Client: The target is a bacterial CopY family transcriptional regulator: MSSEAKGLSRREREILEALYRLGRASAVEIREEMESPPSNTAVRTLLTILVDKGHVRFAQEGAKYIYEPVVPRDEMAKNVISGVVDTFFGGSIERVVATLVNSQESKLSDEQISRLEKIIEQAKREGK

The starting minibinder is: MSREELKEFVEALLRILRRLRRELEEEQRRRREAGESDEEEDRAFDKQLRELRRHERQLEFFYRINFS

Predicted structure:
């Protein structure tokens, strides 16, 4: 797999979204959770792709495979948010807020800005 | 951080990323129209835009799972 692996297709994302909502599920259960699902065969193929990409794991439980996300929901939150802050803001939440405050096209209310400032203050206090 | 505070923070990050993407797209378009860009420069813009879009999509995915 290349070091610059491409992102998920729309169908792959839809399957992974369904799985995160279910937590642990068979392929049939995943398909039933999807709004406009593809065929059972297509779902199983897409699950195999997600396993190969490292997003999903499975175990046999009786006659069925049970799938679950490799990265727990809360760990995914940390990874996604820190990735954005690190990549575009040098790891600085203060730069995130400064960018929002200095934006002429920002639609943030004074209340939203105050809440963001509180988040930054809590992060500084915790990071002593 | 409360769930509502996290939601607002993620929404703010999404607005920032979308703004950054649009600014890069506009700058690339401006340079093309002014005849000020070449293929190497366009590839550099495209690489930056792909990185931004990737992070934007990841954050949108997280938002949809947790807040919508």
């Amino acid at each position: 797999m290349s070091s610059e692996a491409k992102g998920l297709s729309r169908r792959e994302r839809e399957i992974l979204e369904a799985l995160y909502r279910l937590g642990r599920a068979s392929a049939v259960e995943i398909r039933e959770e999807m709004e406009s699902p593809p065929s059972n065969t297509a779902v199983r193929t897409l699950l195999t792709i997600l396993v190969d990409k490292g997003h999903v794991r499975f175990a046999q439980e009786g006659a069925k495979y049970i799938y679950e996300p490799v990265v727990p929901r809360d760990e995914m939150a940390k990874n996604v948010i820190s990735g954005v802050v690190d990549t575009f803001f040098g790891g600085s939440i203060e730069r995130v807020v400064a960018t929002l405050v200095n934006s002429q096209e920002s639609k943030l209310s004074d209340e939203q800005i105050s809440r963001l400032e509180k988040i930054i203050e809590q992060a500084k206090r915790e990071g002593k | 951080m409360s769930r509502e505070e996290l939601k607002e923070f993620v929404e703010a990050l999404l607005r920032i990323l979308r703004r950054l993407r649009r600014e890069l797209e506009e700058e690339q378009r401006r340079r093309r129209e002014a005849g000020e860009s070449d293929e190497e420069e366009d590839r550099a813009f495209d690489k930056q835009l792909r990185e931004l879009r990737r992070h934007e999509r990841q954050l949108e995915f997280f938002y949809r799972i947790n807040f919508s």

Consultant: Every structure and binding effect here is computed, not measured.

Client: Is the binder predicted to bind better with L13E+F61M?

Consultant: No, far worse. In the starting design, our reference, Leu13 rests against target Val84 and Val96, and Phe61 against target Leu16, Glu17, Tyr20 and Met76. The variant has no reliable pose. Burying a charge between valines is probably costly, though losing the ring may also hurt.

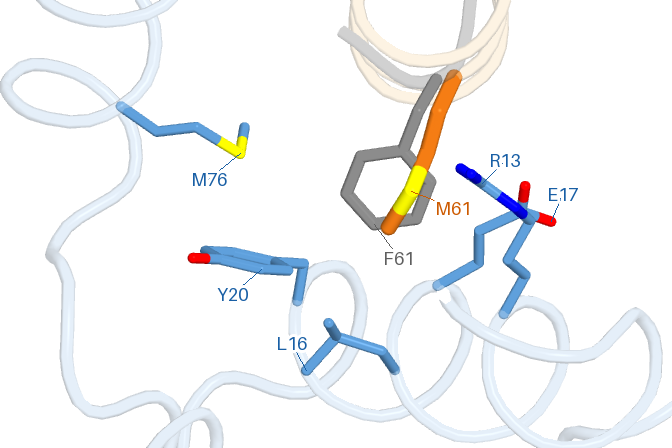
F61M laid onto the earlier pose near target Leu16, Tyr20 and Met76, with the old side chain gray, the new one orange and target residues blue. These views use one predicted model apiece and draw its polar contacts as dashes; the text goes by what most predictions agree on, which may be fewer bonds.

Client: Does Q58M+F62Y bind more tightly or more loosely than the reference?

Consultant: Neither, by prediction. Methionine keeps glutamine's contact with target Val80, while tyrosine keeps target Ala77 and adds Met76. Largely similar packing may explain the tie.

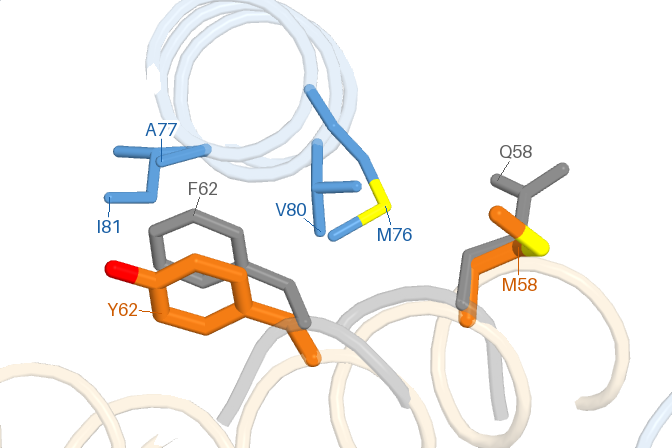
Q58M+F62Y beside target Met76, Ala77 and Val80.

Client: Good or bad for binding: E5D+N66D?

Consultant: Good, in the model, and this becomes the reference. Position 5 trades packing on target Ile119 for a salt bridge to Arg115. Position 66, which only grazed target Arg73, now forms a salt bridge with it. Either charge pair could be responsible.

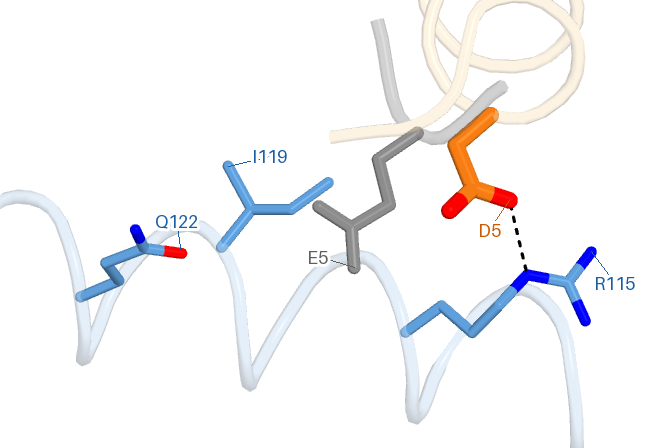
E5D near target Arg115 and Ile119.

Client: Tighter or looser after E51L+F61Y?

Consultant: Looser, as computed. Position 51 moves from target Thr87 to Phe88. Tyr61 hydrogen-bonds to the backbone of target Glu17 and reaches Arg13, but loses Tyr20 and Met1. The new bond may not repay the lost packing, though Leu51 could also contribute.

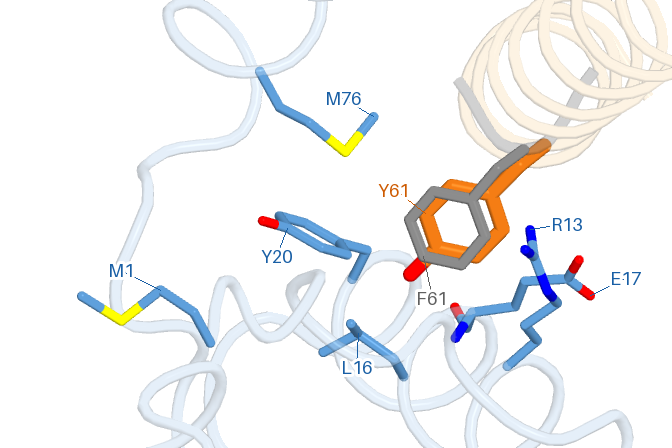
F61Y among target Arg13, Glu17 and Tyr20.

Client: Is R54L+I65A expected to increase affinity?

Consultant: No change is expected. Arg54 has no steady partner, and leucine merely brushes target Ser2. Ala65 keeps target Tyr20 while giving up Glu17 and Arg73, so isoleucine's bulk seems dispensable.

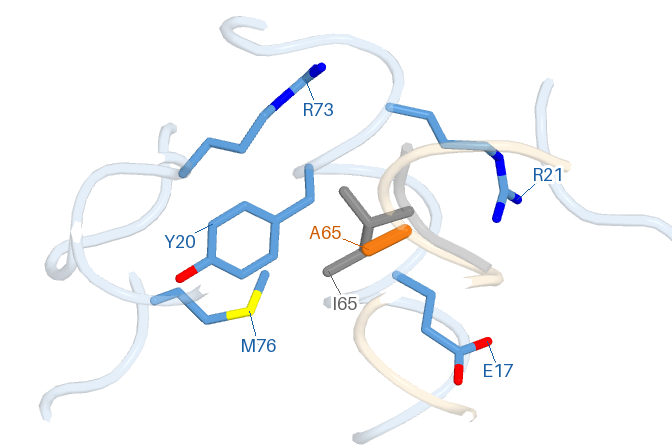
I65A beside target Glu17, Tyr20 and Arg73.

Client: Does I16L improve binding?

Consultant: No, it is predicted to worsen it. Both residues touch target Phe89, Thr99 and Leu100, so the contacts don't explain the loss. Isoleucine branches nearer the backbone and may fit this hydrophobic patch more snugly.

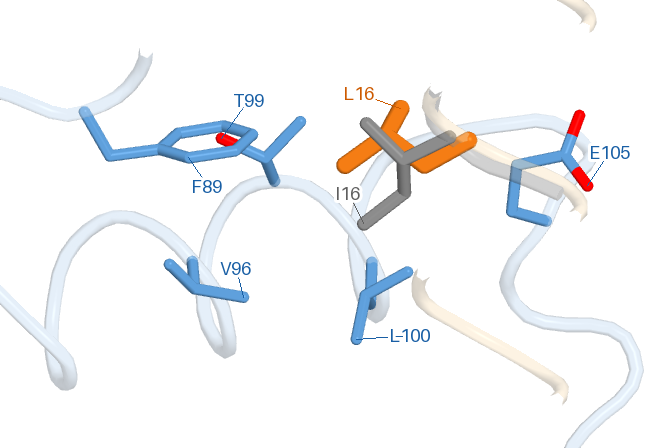
I16L against target Phe89, Thr99 and Leu100.

Client: Does Q58I hold the target more tightly or more loosely?

Consultant: Much more loosely, the prediction says. Isoleucine keeps target Val80 but loses Met1, and binder Phe62 loses target Met76. A new hydrogen bond from binder Arg15 to the backbone of target Glu105 doesn't compensate. Since methionine was tolerated alongside F62Y, this spot may prefer a flexible, unbranched chain.

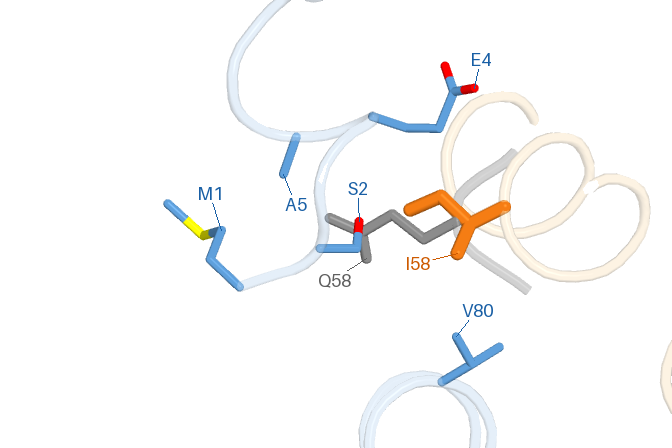
Q58I near target Met1 and Val80.

Client: Is I16L+E51A good or bad?

Consultant: Bad for predicted binding. Binder Leu16 again keeps isoleucine's partners, while Ala51 gives up target Thr87 and scarcely reaches Phe88. I16L hurts by itself, so alanine's effect is unclear.

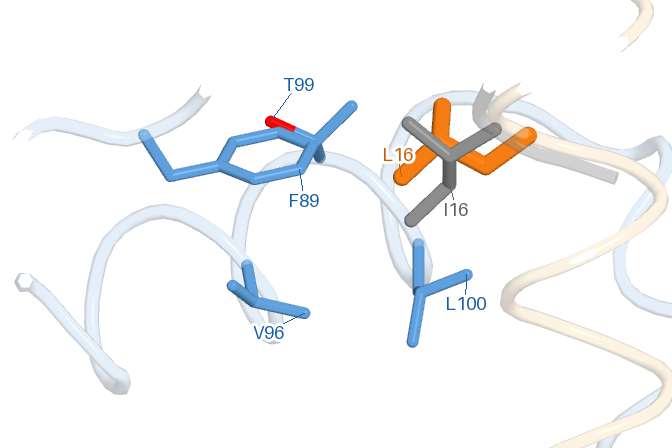
I16L beside target Phe89, Val96, Thr99 and Leu100.

Client: Tighter or looser with Q58F+F61Q?

Consultant: Far looser in the model, and the pose shifts. Phe58 spreads beyond target Val80 onto Tyr20, Met76 and Ala77, while Gln61 leaves phenylalanine's patch for target Arg21. Binder Leu17 loses target Phe88, and binder His55 loses Gly83 and Thr87. Moving the ring apparently pulls the binder out of register.

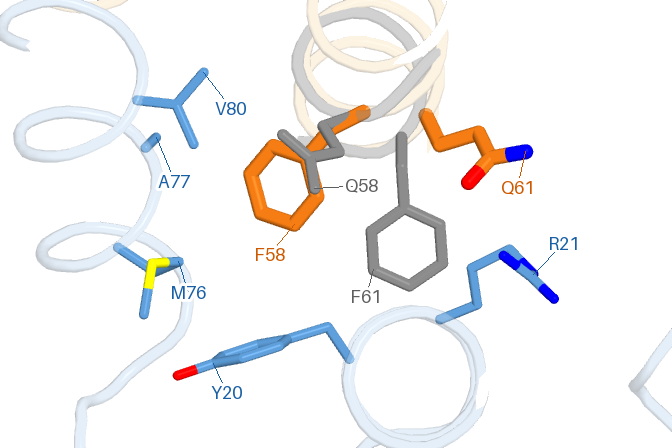
Q58F+F61Q near target Tyr20, Arg21, Met76 and Val80, with the old binder laid onto the new pose.

Client: Should E8F raise affinity?

Consultant: Yes, an increase is expected, and it is carried forward. Glu8 hydrogen-bonds to target Gln112 and forms a salt bridge with Arg115. Phenylalanine packs against both, plus Leu116, while binder Phe9 shifts from target Leu116 to Ile93. Covering that leucine and the nonpolar stems of its neighbors probably outweighs the polar bonds.

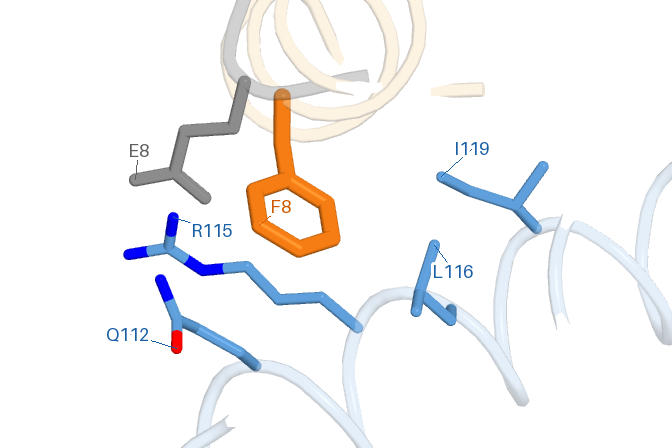
E8F against target Gln112, Arg115 and Leu116.

Client: Does this new reference bind better with I16L?

Consultant: No, predicted binding is worse again. Target Phe89, Thr99 and Leu100 remain in contact, but binder Phe9 loses target Ile93. The repetition suggests a real shape preference in the model.

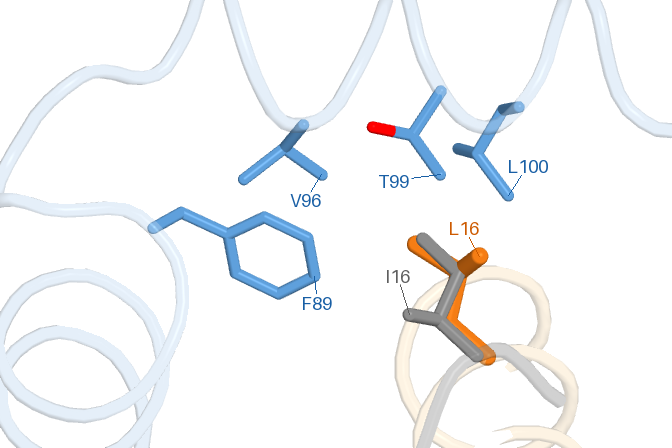
I16L near target Phe89, Thr99 and Leu100.

Client: Does E4A bind more tightly or more loosely?

Consultant: About as well, by computation. Neither side chain has a lasting target contact, so there is presumably little to gain or lose.

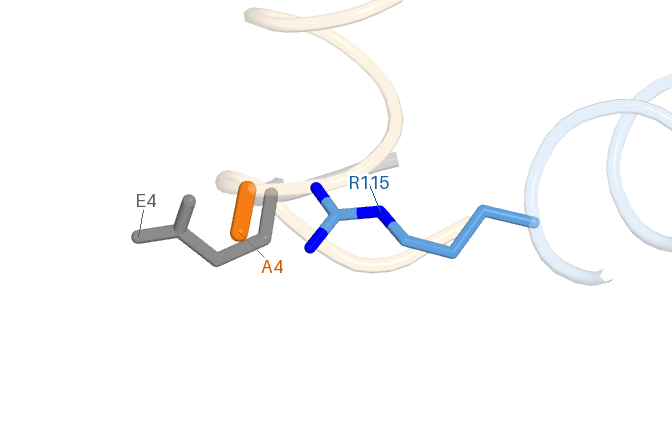
E4A near target Arg115.

Client: Good or bad: I65A+D66N?

Consultant: Bad, as modelled. Ala65 keeps target Tyr20 but loses Glu17, and binder Phe9 loses target Ile93. Asn66 still touches target Arg73, with a hydrogen bond replacing the salt bridge. Because I65A was tolerated alongside R54L, the missing charge is the likelier cause.

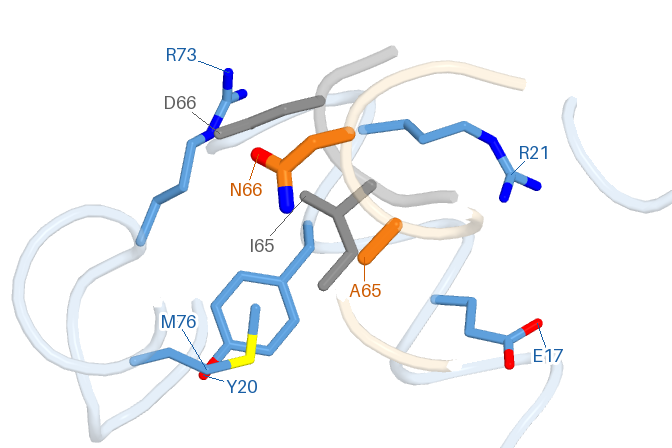
I65A+D66N beside target Glu17, Tyr20 and Arg73.

Client: Tighter or looser after F9V+F62V?

Consultant: Tighter, by prediction, making this the reference. Val9 keeps target Ile81 and Ile119 and exchanges Ile93 and Val96 for Leu116 and Ile120. Val62 keeps target Met76 and Ala77 and adds Val80. Smaller side chains may let the helices settle closer, though neither substitution can be credited alone.

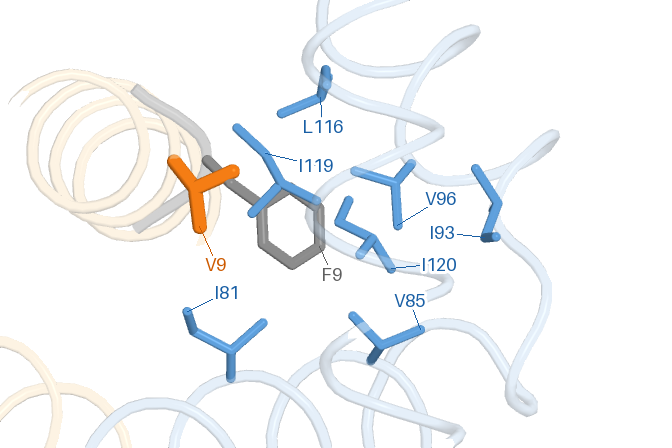
F9V among target Ile81, Leu116, Ile119 and Ile120.

Client: Is D5E+F8Y expected to increase affinity?

Consultant: No, a decrease is expected. Glu5 preserves the salt bridge to target Arg115 and the contact with Ile119. Tyr8 retains only target Leu116, losing Leu108, Gln112 and Arg115, and binder Val9 slips off Leu116. The hydroxyl may dislodge the ring, but the longer acid could contribute.

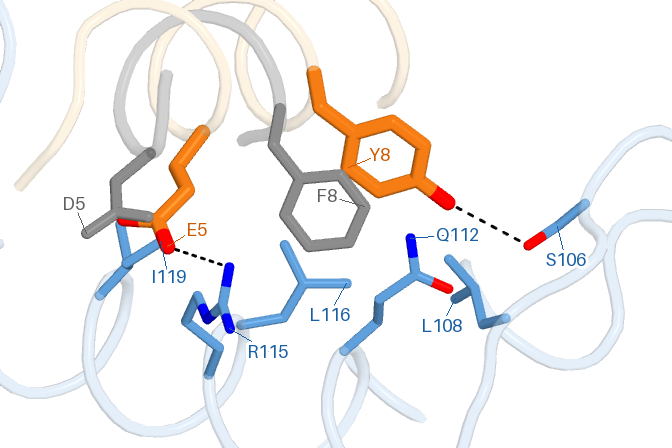
D5E+F8Y near target Leu108, Gln112, Arg115 and Leu116.

Client: Is binding better with R3E+R64D?

Consultant: No, it is computed to be worse. Glu3 removes a like charge near target Arg73 but finds no partner. Asp64 replaces a salt bridge to target Glu17 with two acids close together, and that repulsion probably dominates.

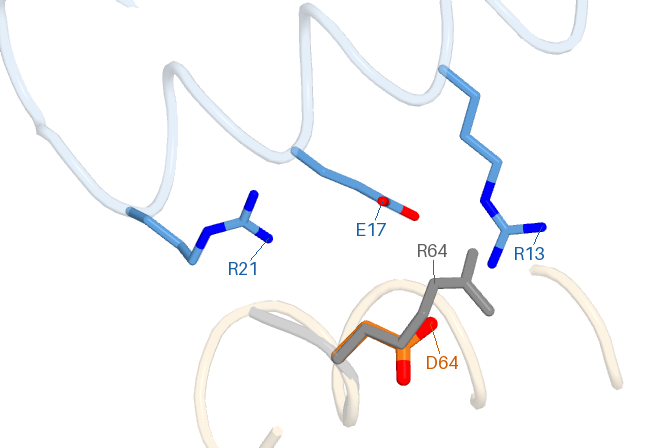
R64D near target Arg13, Glu17 and Arg21.

Client: Which design is best overall?

Consultant: The one carrying E5D+E8F+F9V+F62V+N66D. It has a confidently modelled interface and is predicted to bind far better than the starting design: MSREDLKFVVEALLRILRRLRRELEEEQRRRREAGESDEEEDRAFDKQLRELRRHERQLEFVYRIDFS

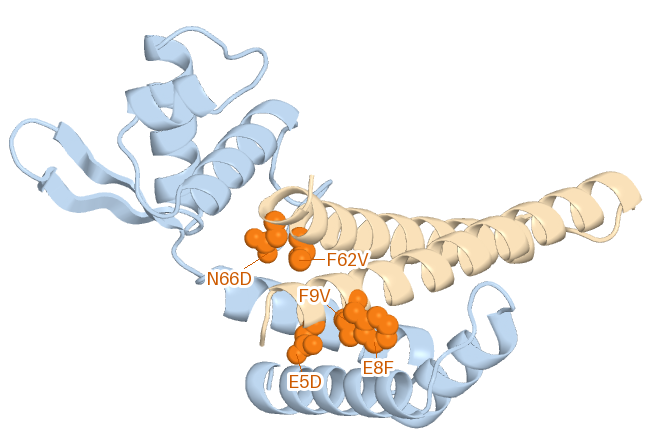
The final complex, with the target pale blue, the binder pale orange and side chains that differ from the start as orange spheres.

Client: What does this target want from a binder?

Consultant: The predictions favor closely fitted hydrophobic side chains. On the binder's first helix, that means phenylalanine at 8 against target Leu108 and Leu116, leucine at 13 against Val84, and isoleucine at 16 against Phe89 and Leu100. On the second, it means phenylalanine at 61 against target Tyr20 and Met76, and an unbranched chain at 58 beside Val80. Valines at 9 and 62 are favored as a pair. Binder Leu17, Leu52 and His55 cover target Phe88, though their importance is untested.

Around that packing, the predictions favor complementary charges: binder Asp5 with target Arg115, Asp66 with Arg73, and Arg64 with Glu17. Binder positions 4, 54 and 65 appear tolerant. They argue against leucine at 16 and isoleucine at 58 and, less certainly because these came in pairs, against a charge at 13, an acid at 64, tyrosine at 8, or replacing Phe61.